Designing a nanobody against a bacterial EndoU domain

A tryptophan sits on a strand of the target, next to loops carrying other greasy side chains and not far from a tyrosine-bearing helix. This is the site our nanobody faces on an EndoU nuclease domain-containing protein from Brevibacillus. Every structure and outcome here is a computational prediction, and none comes from an assay.

The target sequence: MLEGEINEKGKAVGWHHEPSSRTNRIVGSQTNPDSHGVYDGVVDIFNGTSYVRKEQTSSFFPKHWSADDVMTAIYEVYVDAIPSIKPSGTEFIRKWEGRHSSGIKIEMWLDKDGRITTAYPIYEP

The starting nanobody: EVQLVESGGGVVQPGGSLRLSCVASRIILRLYVMAWYRQTPGNQRDWLATINSKGYAIYADSVKGRFTVSRDNAKNTVYLQMNSLRPEDTALYYCRDTFFNYWGQGTLVTVSS

Backbone model:
């Protein structure tokens, strides 16, 4: 979930922590970090032949965080996460969020079993 | 070693109710997202419900309105309240966490007239 990939439709997806990624990814234009160290950037991911531009910018966890710091923060938010929108009745909401003790807001997508499929920080300038 | 122990299974008439319990040892359940599954002979395990540490729960369509998952963090226990039981609810019921893949050994529920 932290590393970028090419999905089955040929699109670049993911990648939210630079130090945990391989050298076959490129961050182009990026914002200045916010007060928590989160930044947005334009991303290209190598598909084995060429670089594919991710259609949306990626939000990145702080560069000085280890991969373990990122995974711990994601887990800590996950166990207390709430739906990003208030459910109507028993409606399943896939997008969930919470705020880590560092102040970083983390958004995540859960499958119908409640498992994390992707998670990323929210840039808050 | 982490252990999850399910209990509360048994034989019940159609339309009846049962409450299953899942007691954990060697972990503090407040720190975990927990789920219930069931399995019939010759079939894969089916997901039923998931509950996070704040008590937010999600359910499979097949059990919405009949089953309720809850937790009591002080007792290190997760529950599955099963109402309006049907013969097709006959299965071995398991609890698990959703991240580290700890599983219980299951408790058998039989719904028959």
């Amino acid at each position: 979930m932290l590393e970028g990939e090419i999905n089955e439709k040929g699109k670049a997806v993911g990648w939210h922590h630079e130090p945990s990624s391989r050298t076959n990814r490129i961050v182009g234009s990026q914002t200045n970090p916010d007060s928590h160290g989160v930044y947005d950037g334009v991303v290209d991911i190598f598909n084995g032949t060429s670089y594919v531009r991710k259609e949306q910018t990626s939000s990145f966890f702080p560069k000085h965080w280890s991969a373990d710091d990122v995974m711990t923060a994601i887990y800590e938010v996950y166990v207390d996460a709430i739906p990003s929108i208030k459910p109507s009745g028993t409606e399943f909401i896939r997008k969930w969020e919470g705020r880590h003790s560092s102040g970083i807001k983390i958004e995540m997508w859960l499958d119908k079993d409640g498992r994390i499929t992707t998670a990323y920080p929210i840039y808050e300038p | 070693e982490v252990q999850l122990v399910e209990s509360g299974g048994g034989v019940v008439q159609p339309g009846g109710s049962l409450r299953l319990s899942c007691v954990a040892s060697r972990i503090i359940l407040r720190l975990y997202v927990m789920a219930w599954y069931r399995q019939t002979p010759g079939n894969q395990r089916d997901w039923l419900a998931t509950i996070n540490s704040k008590g937010y729960a999600i359910y499979a369509d097949s059990v919405k309105g009949r089953f309720t998952v809850s937790r009591d963090n002080a007792k290190n226990t997760v529950y599955l309240q099963m109402n309006s039981l049907r013969p097709e609810d006959t299965a071995l019921y398991y609890c698990r966490d959703t991240f580290f893949n700890y599983w219980g050994q299951g408790t058998l529920v039989t719904v028959s007239s």

Numbering runs sequentially along each chain, without an antibody scheme. The binder's CDR1 and CDR3 lie against the target's helix at Tyr75, Tyr78 and Val79. CDR2 reaches from the end of that helix, at Asp80, across to Phe92 and Trp96, while the framework meets the target loop around Asp113.

The first trial combines L31Y, S53Y and F100T, and the model predicts much weaker binding. At the start, binder Leu31 hydrogen bonds through its backbone to target Tyr75, Ser53 in CDR2 bonds to Val79 and Asp80, and Phe100 in CDR3 packs on Tyr75. The variant cannot be placed reliably. A tyrosine may be too bulky for the serine's close approach, but the three mutations cannot be separated.

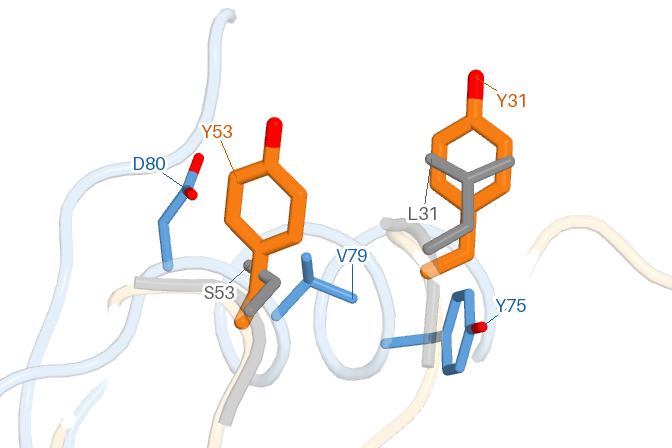
S53Y and L31Y near target Tyr75, Val79 and Asp80, with old side chains gray, new ones orange and target residues blue. The close-ups each come from a single predicted structure, whose polar contacts are dashed; the text counts only contacts that most of the models share.

For Y32W, K54G and F99Q, the model's verdict is severely impaired binding. Binder Tyr32 only grazes target Tyr75 and Val79, Lys54 rests on Asp80 and bonds to its backbone, and Phe99 packs on Tyr75. Glycine gives up a side chain and glutamine an aromatic ring. Either could matter, though no dependable pose emerges to tell us.

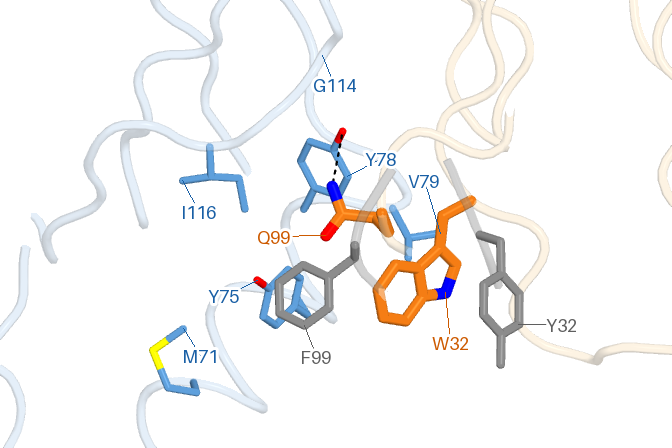
F99Q and Y32W with target Tyr75, Tyr78, Val79 and Ile116.

With L31M, V33L and K54Y, the binder is expected to bind far less tightly. Its Val33, in CDR1, packs against target Tyr78 and Val79, where a longer leucine might not fit. Tyrosine at 54 also removes a positive charge beside target Asp80. The model settles on no arrangement, so both explanations are guesses.

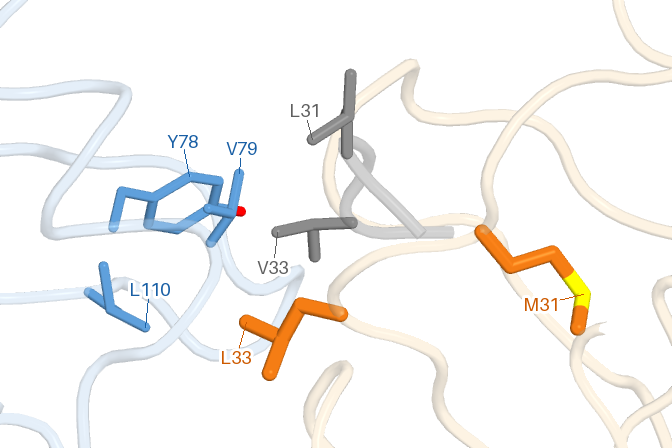
V33L and L31M with target Tyr78, Val79 and Leu110.

L31V, applied alone, yields a much looser binder in the prediction. Binder Leu31 reaches target Tyr75 through its backbone, which valine also has, so the contacts do not explain why the complex becomes uncertain. Valine branches right next to the backbone and perhaps disturbs the shape of CDR1.

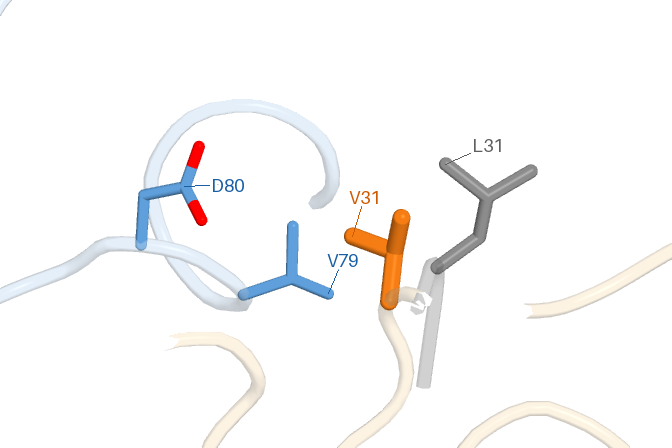
L31V, overlaid on the earlier pose, near target Val79 and Asp80.

With L31R, I58Q and R96N, predicted binding improves greatly. Binder Arg31 keeps the backbone bond to target Tyr75. In CDR2, Ile58 packs only on target Phe92, whereas Gln58 also packs on Ile93 and Trp96 and bonds to the Ile93 backbone. In CDR3, binder Arg96 sits close to target Arg115, positive against positive, and the neutral Asn96 makes a hydrogen bond there instead. Binder Phe99 also picks up target Tyr78. Relieving repulsion and adding a backbone bond are both plausible gains, but no single mutation can claim the credit. All three carry forward in the best design so far.

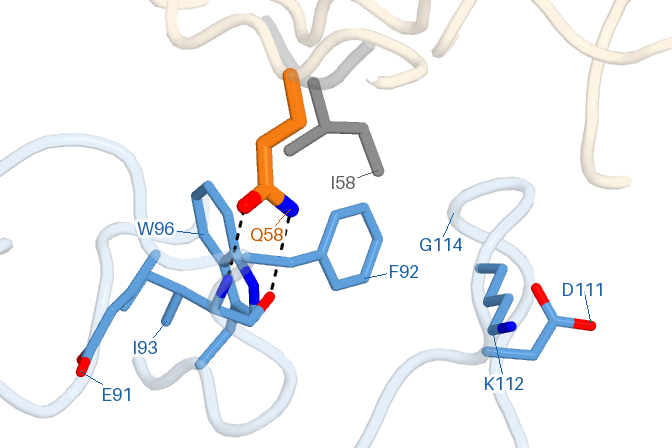
I58Q with target Phe92, Ile93 and Trp96.

If this design takes V33K, it is predicted to bind much less strongly. The binder's small valine fits against target Tyr78 and Val79, and the lysine variant finds no convincing pose. A long, charged side chain probably suits this greasy spot poorly, since burying a charge costs its contact with water.

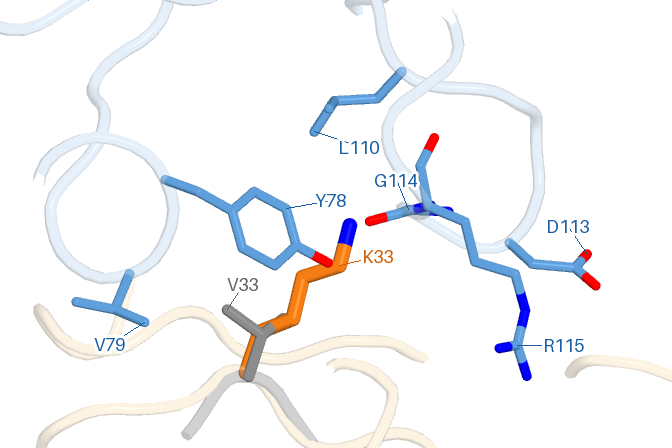
V33K, overlaid on the earlier pose, near target Tyr78 and Val79.

The prediction for N52D, Y56Q and T98L is a steep loss of binding. In CDR2, Asn52 bonds to the backbone of target Ala81, and Tyr56 covers Ile82, Pro83 and Trp96. In CDR3, Thr98 bonds to target Tyr78 and, through its own backbone, to Arg115. The mutations remove an amide donor, a ring and a hydroxyl together, and with no trustworthy structure we cannot apportion the damage.

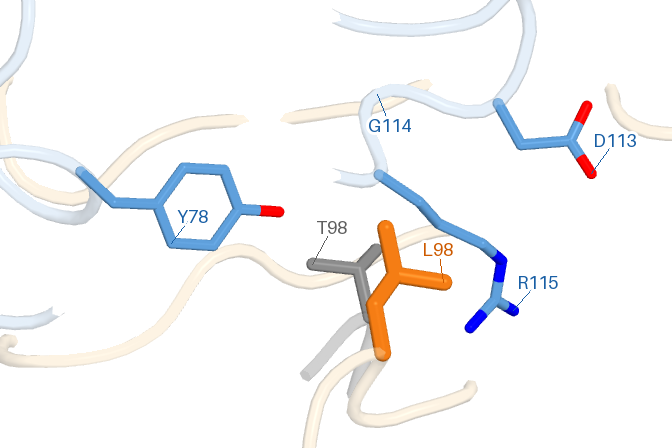
T98L, overlaid on the earlier pose, near target Tyr78 and Arg115.

With R31I, Y56W and Q58G, we should expect far weaker binding. Glycine cannot reproduce binder Gln58's side-chain contacts around target Phe92 and Ile93, and tryptophan asks for more room than Tyr56 takes beside target Pro83. Isoleucine at 31 branches early, as valine does. Any of these might account for the model's failure to seat the variant.

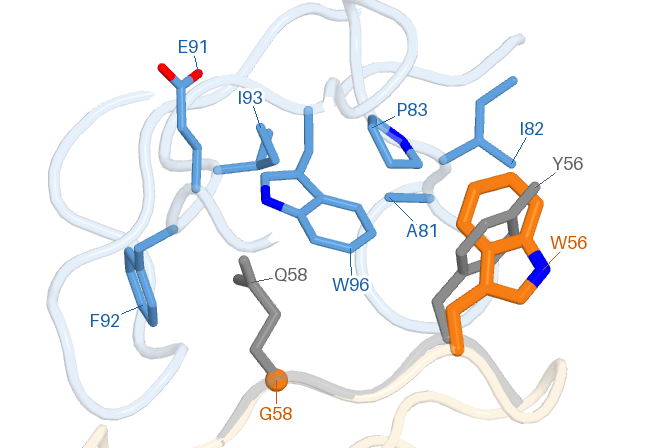
Y56W and Q58G, overlaid on the earlier pose, near target Pro83, Phe92, Ile93 and Trp96.

V33M, N52P and F99Y together give a far looser binder in the model. Proline removes the amide side chain of binder Asn52, the partner of target Ala81, and constrains CDR2. Methionine lengthens position 33, and tyrosine adds a hydroxyl where Phe99 nestles among target Tyr75, Tyr78 and Ile116. The resulting pose is too doubtful to distinguish these effects.

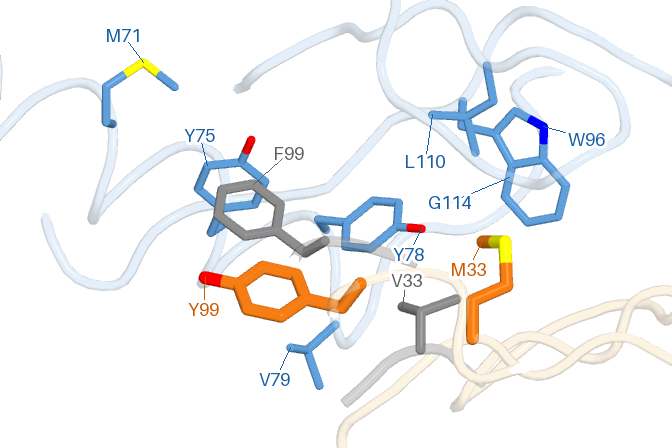
F99Y and V33M with target Tyr75, Tyr78 and Val79.

With R31K, predicted binding holds roughly steady. Binder Lys31 makes the same backbone bond to target Tyr75 as the arginine, and both side chains are long, flexible and positive. Arginine's particular head group seems unnecessary in this design, but lysine offers no clear gain, so Arg31 stays.

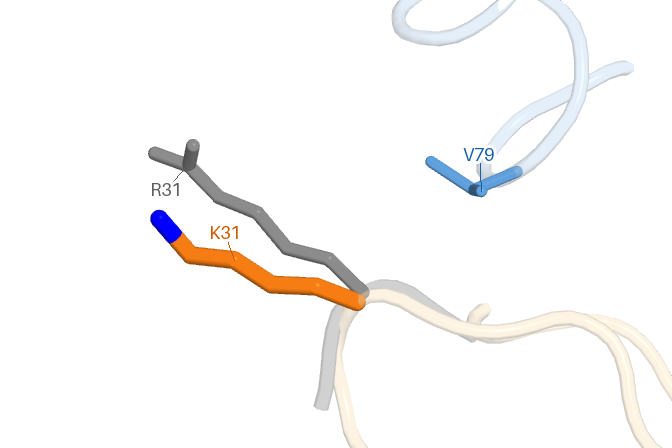
R31K beside target Val79.

If the binder is given T98F, it should bind much less strongly, according to the model. Its Thr98 is a small residue bonded to target Tyr78 and Arg115. Phenylalanine brings bulk and no hydroxyl, and the complex is no longer well defined. The earlier trial containing T98L is consistent with a need for something small and polar here.

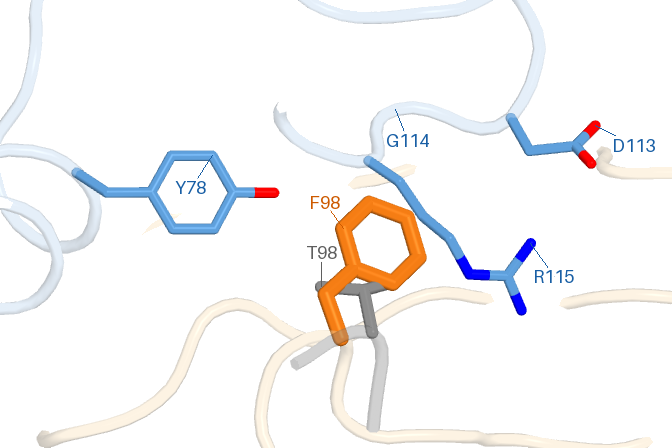
T98F with target Tyr78, Asp113 and Arg115.

The model's output for T50A is sharply impaired binding. Binder Thr50, in CDR2, hydrogen bonds to the backbone of target Asp113. Alanine has no hydroxyl to offer, and no reliable pose remains. Since a smaller residue is unlikely to clash, the lost bond or the space left behind is the likelier cause.

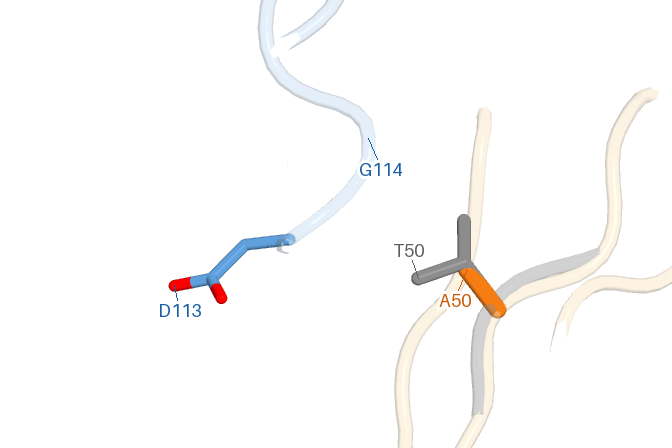
T50A, overlaid on the earlier pose, near target Asp113 and Gly114.

With Y56V, the binder is expected to hold on far less tightly. Its Tyr56 spreads a flat ring over target Ile82, Pro83 and Trp96, while the valine variant cannot be positioned with confidence. Valine is hydrophobic too, but probably too short to span the patch. Size alone may not suffice either, although Y56W appears only alongside other mutations.

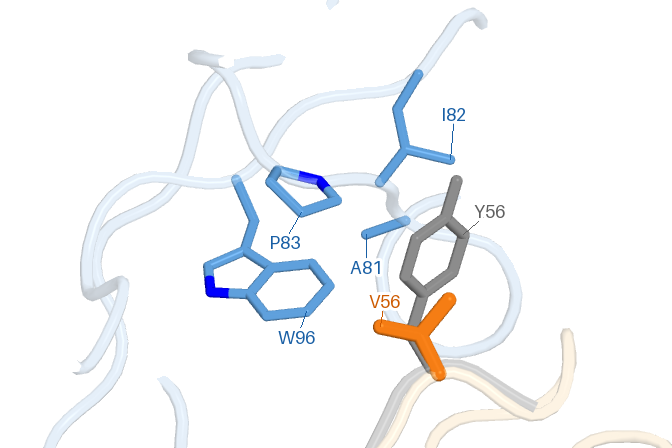
Y56V, overlaid on the earlier pose, near target Ile82, Pro83 and Trp96.

Q58N, applied to the best design so far, yields a looser predicted binder. Binder Asn58 still packs on target Phe92, but loses glutamine's contacts with Ile93 and Trp96, including the bond to the Ile93 backbone. The amide is the same and the chain is one carbon shorter, which suggests that reach matters.

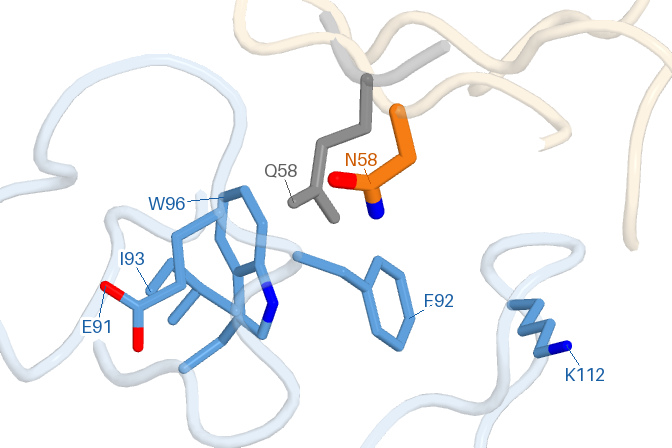
Q58N with target Phe92, Ile93 and Trp96.

With Y32F, computed binding improves. Position 32 in CDR1 only brushes target Tyr75 and Val79, with or without its hydroxyl. The visible change is next door, where binder Arg31 now packs on target Val79 and forms a salt bridge with Asp80. Removing the hydroxyl may let the loop settle differently, an indirect effect that the contacts at 32 do not explain. Phe32 joins the best design so far.

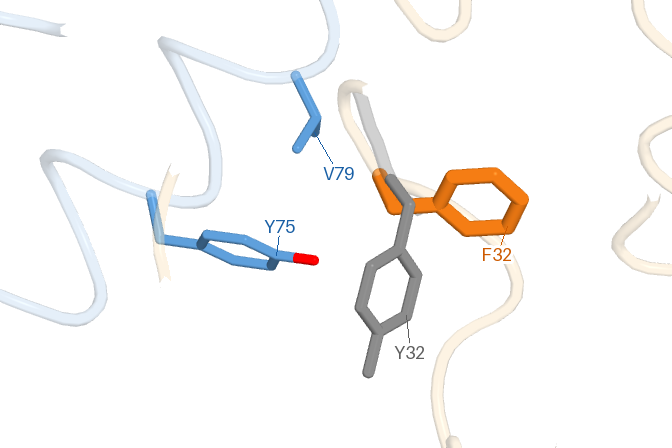
Y32F beside target Tyr75 and Val79.

If the binder now takes Q58E, it is predicted to bind much less strongly. Binder Glu58 gains a salt bridge with target Arg94 and a hydrogen bond to Trp96, on which it still packs, and Arg31 gains a bond to the target's Glu76 backbone. However, the packing on Phe92 and the bond to the Ile93 backbone disappear. Charged glutamate cannot donate a hydrogen bond as glutamine can, and may be costly to bury. New contacts need not repay the ones they replace.

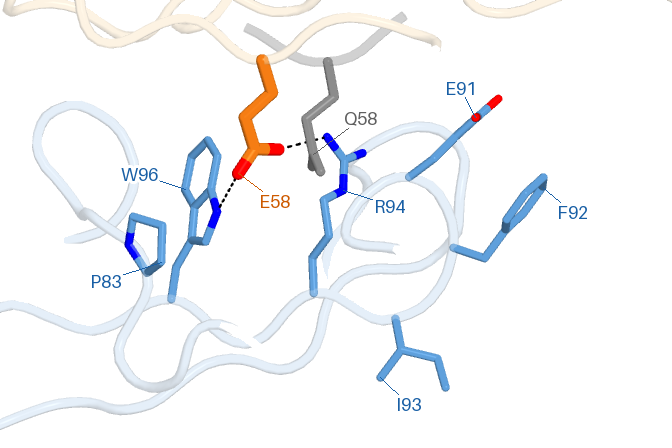
Q58E with target Phe92, Ile93, Arg94 and Trp96.

For F100L, the model predicts greatly impaired binding. Binder Phe100 packs on target Tyr75, whereas leucine keeps no lasting contact with the target. The effect spreads: binder Arg31 loses its packing on Val79 and its salt bridge to Asp80, and Phe99 loses Ile116, although Lys54 regains a bond to the Asp80 backbone. The ring seems to help position the binder along the helix.

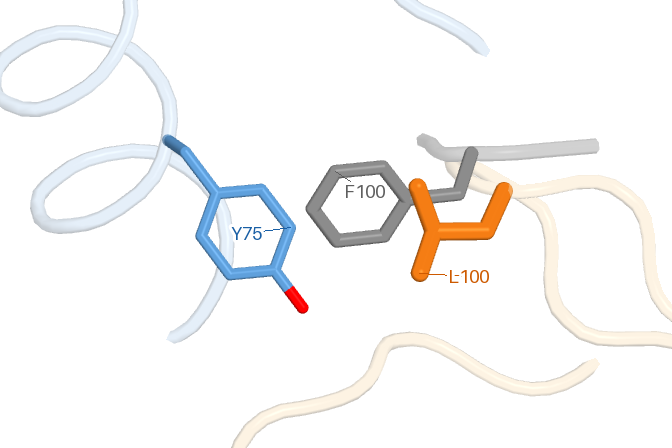
F100L beside target Tyr75.

The best design overall carries L31R, Y32F, I58Q and R96N. Its predicted binding is far better than that of the start, though the modelled interface is only moderately confident.

The final nanobody: EVQLVESGGGVVQPGGSLRLSCVASRIILRRFVMAWYRQTPGNQRDWLATINSKGYAQYADSVKGRFTVSRDNAKNTVYLQMNSLRPEDTALYYCNDTFFNYWGQGTLVTVSS

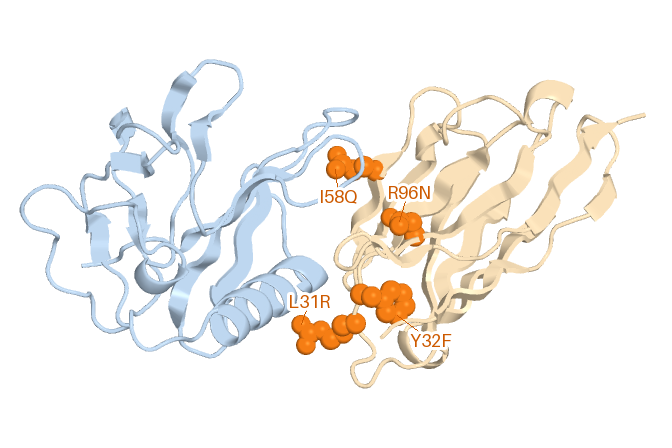
The final complex, with the target pale blue, the binder pale orange and side chains that differ from the start as orange spheres.

Along the target's helix, the predictions favor aromatic and compact hydrophobic packing: binder Phe100 on Tyr75, Phe99 among Tyr75, Tyr78 and Ile116, and Val33 against Tyr78 and Val79. They favor a long, positive side chain at binder position 31 within reach of target Asp80, with phenylalanine beside it at 32. On the target's patch of Ile82, Pro83, Phe92 and Trp96, they favor Tyr56's ring and Gln58's neutral amide, long enough to reach the Ile93 backbone.

Small polar side chains carry much of the rest, with binder Thr50 bonding to target Asp113 and Thr98 to Tyr78. Binder Asn52, Ser53 and Lys54 meet target Val79 through Ala81, and neutral Asn96 faces target Arg115, but these positions are only ever changed in combination, so the evidence for them is weaker. The predictions argue against valine at binder position 31, lysine at 33, a bulky ring at 98, a shorter or acidic residue at 58, and losing either the hydroxyl at 50 or the rings at 56 and 100.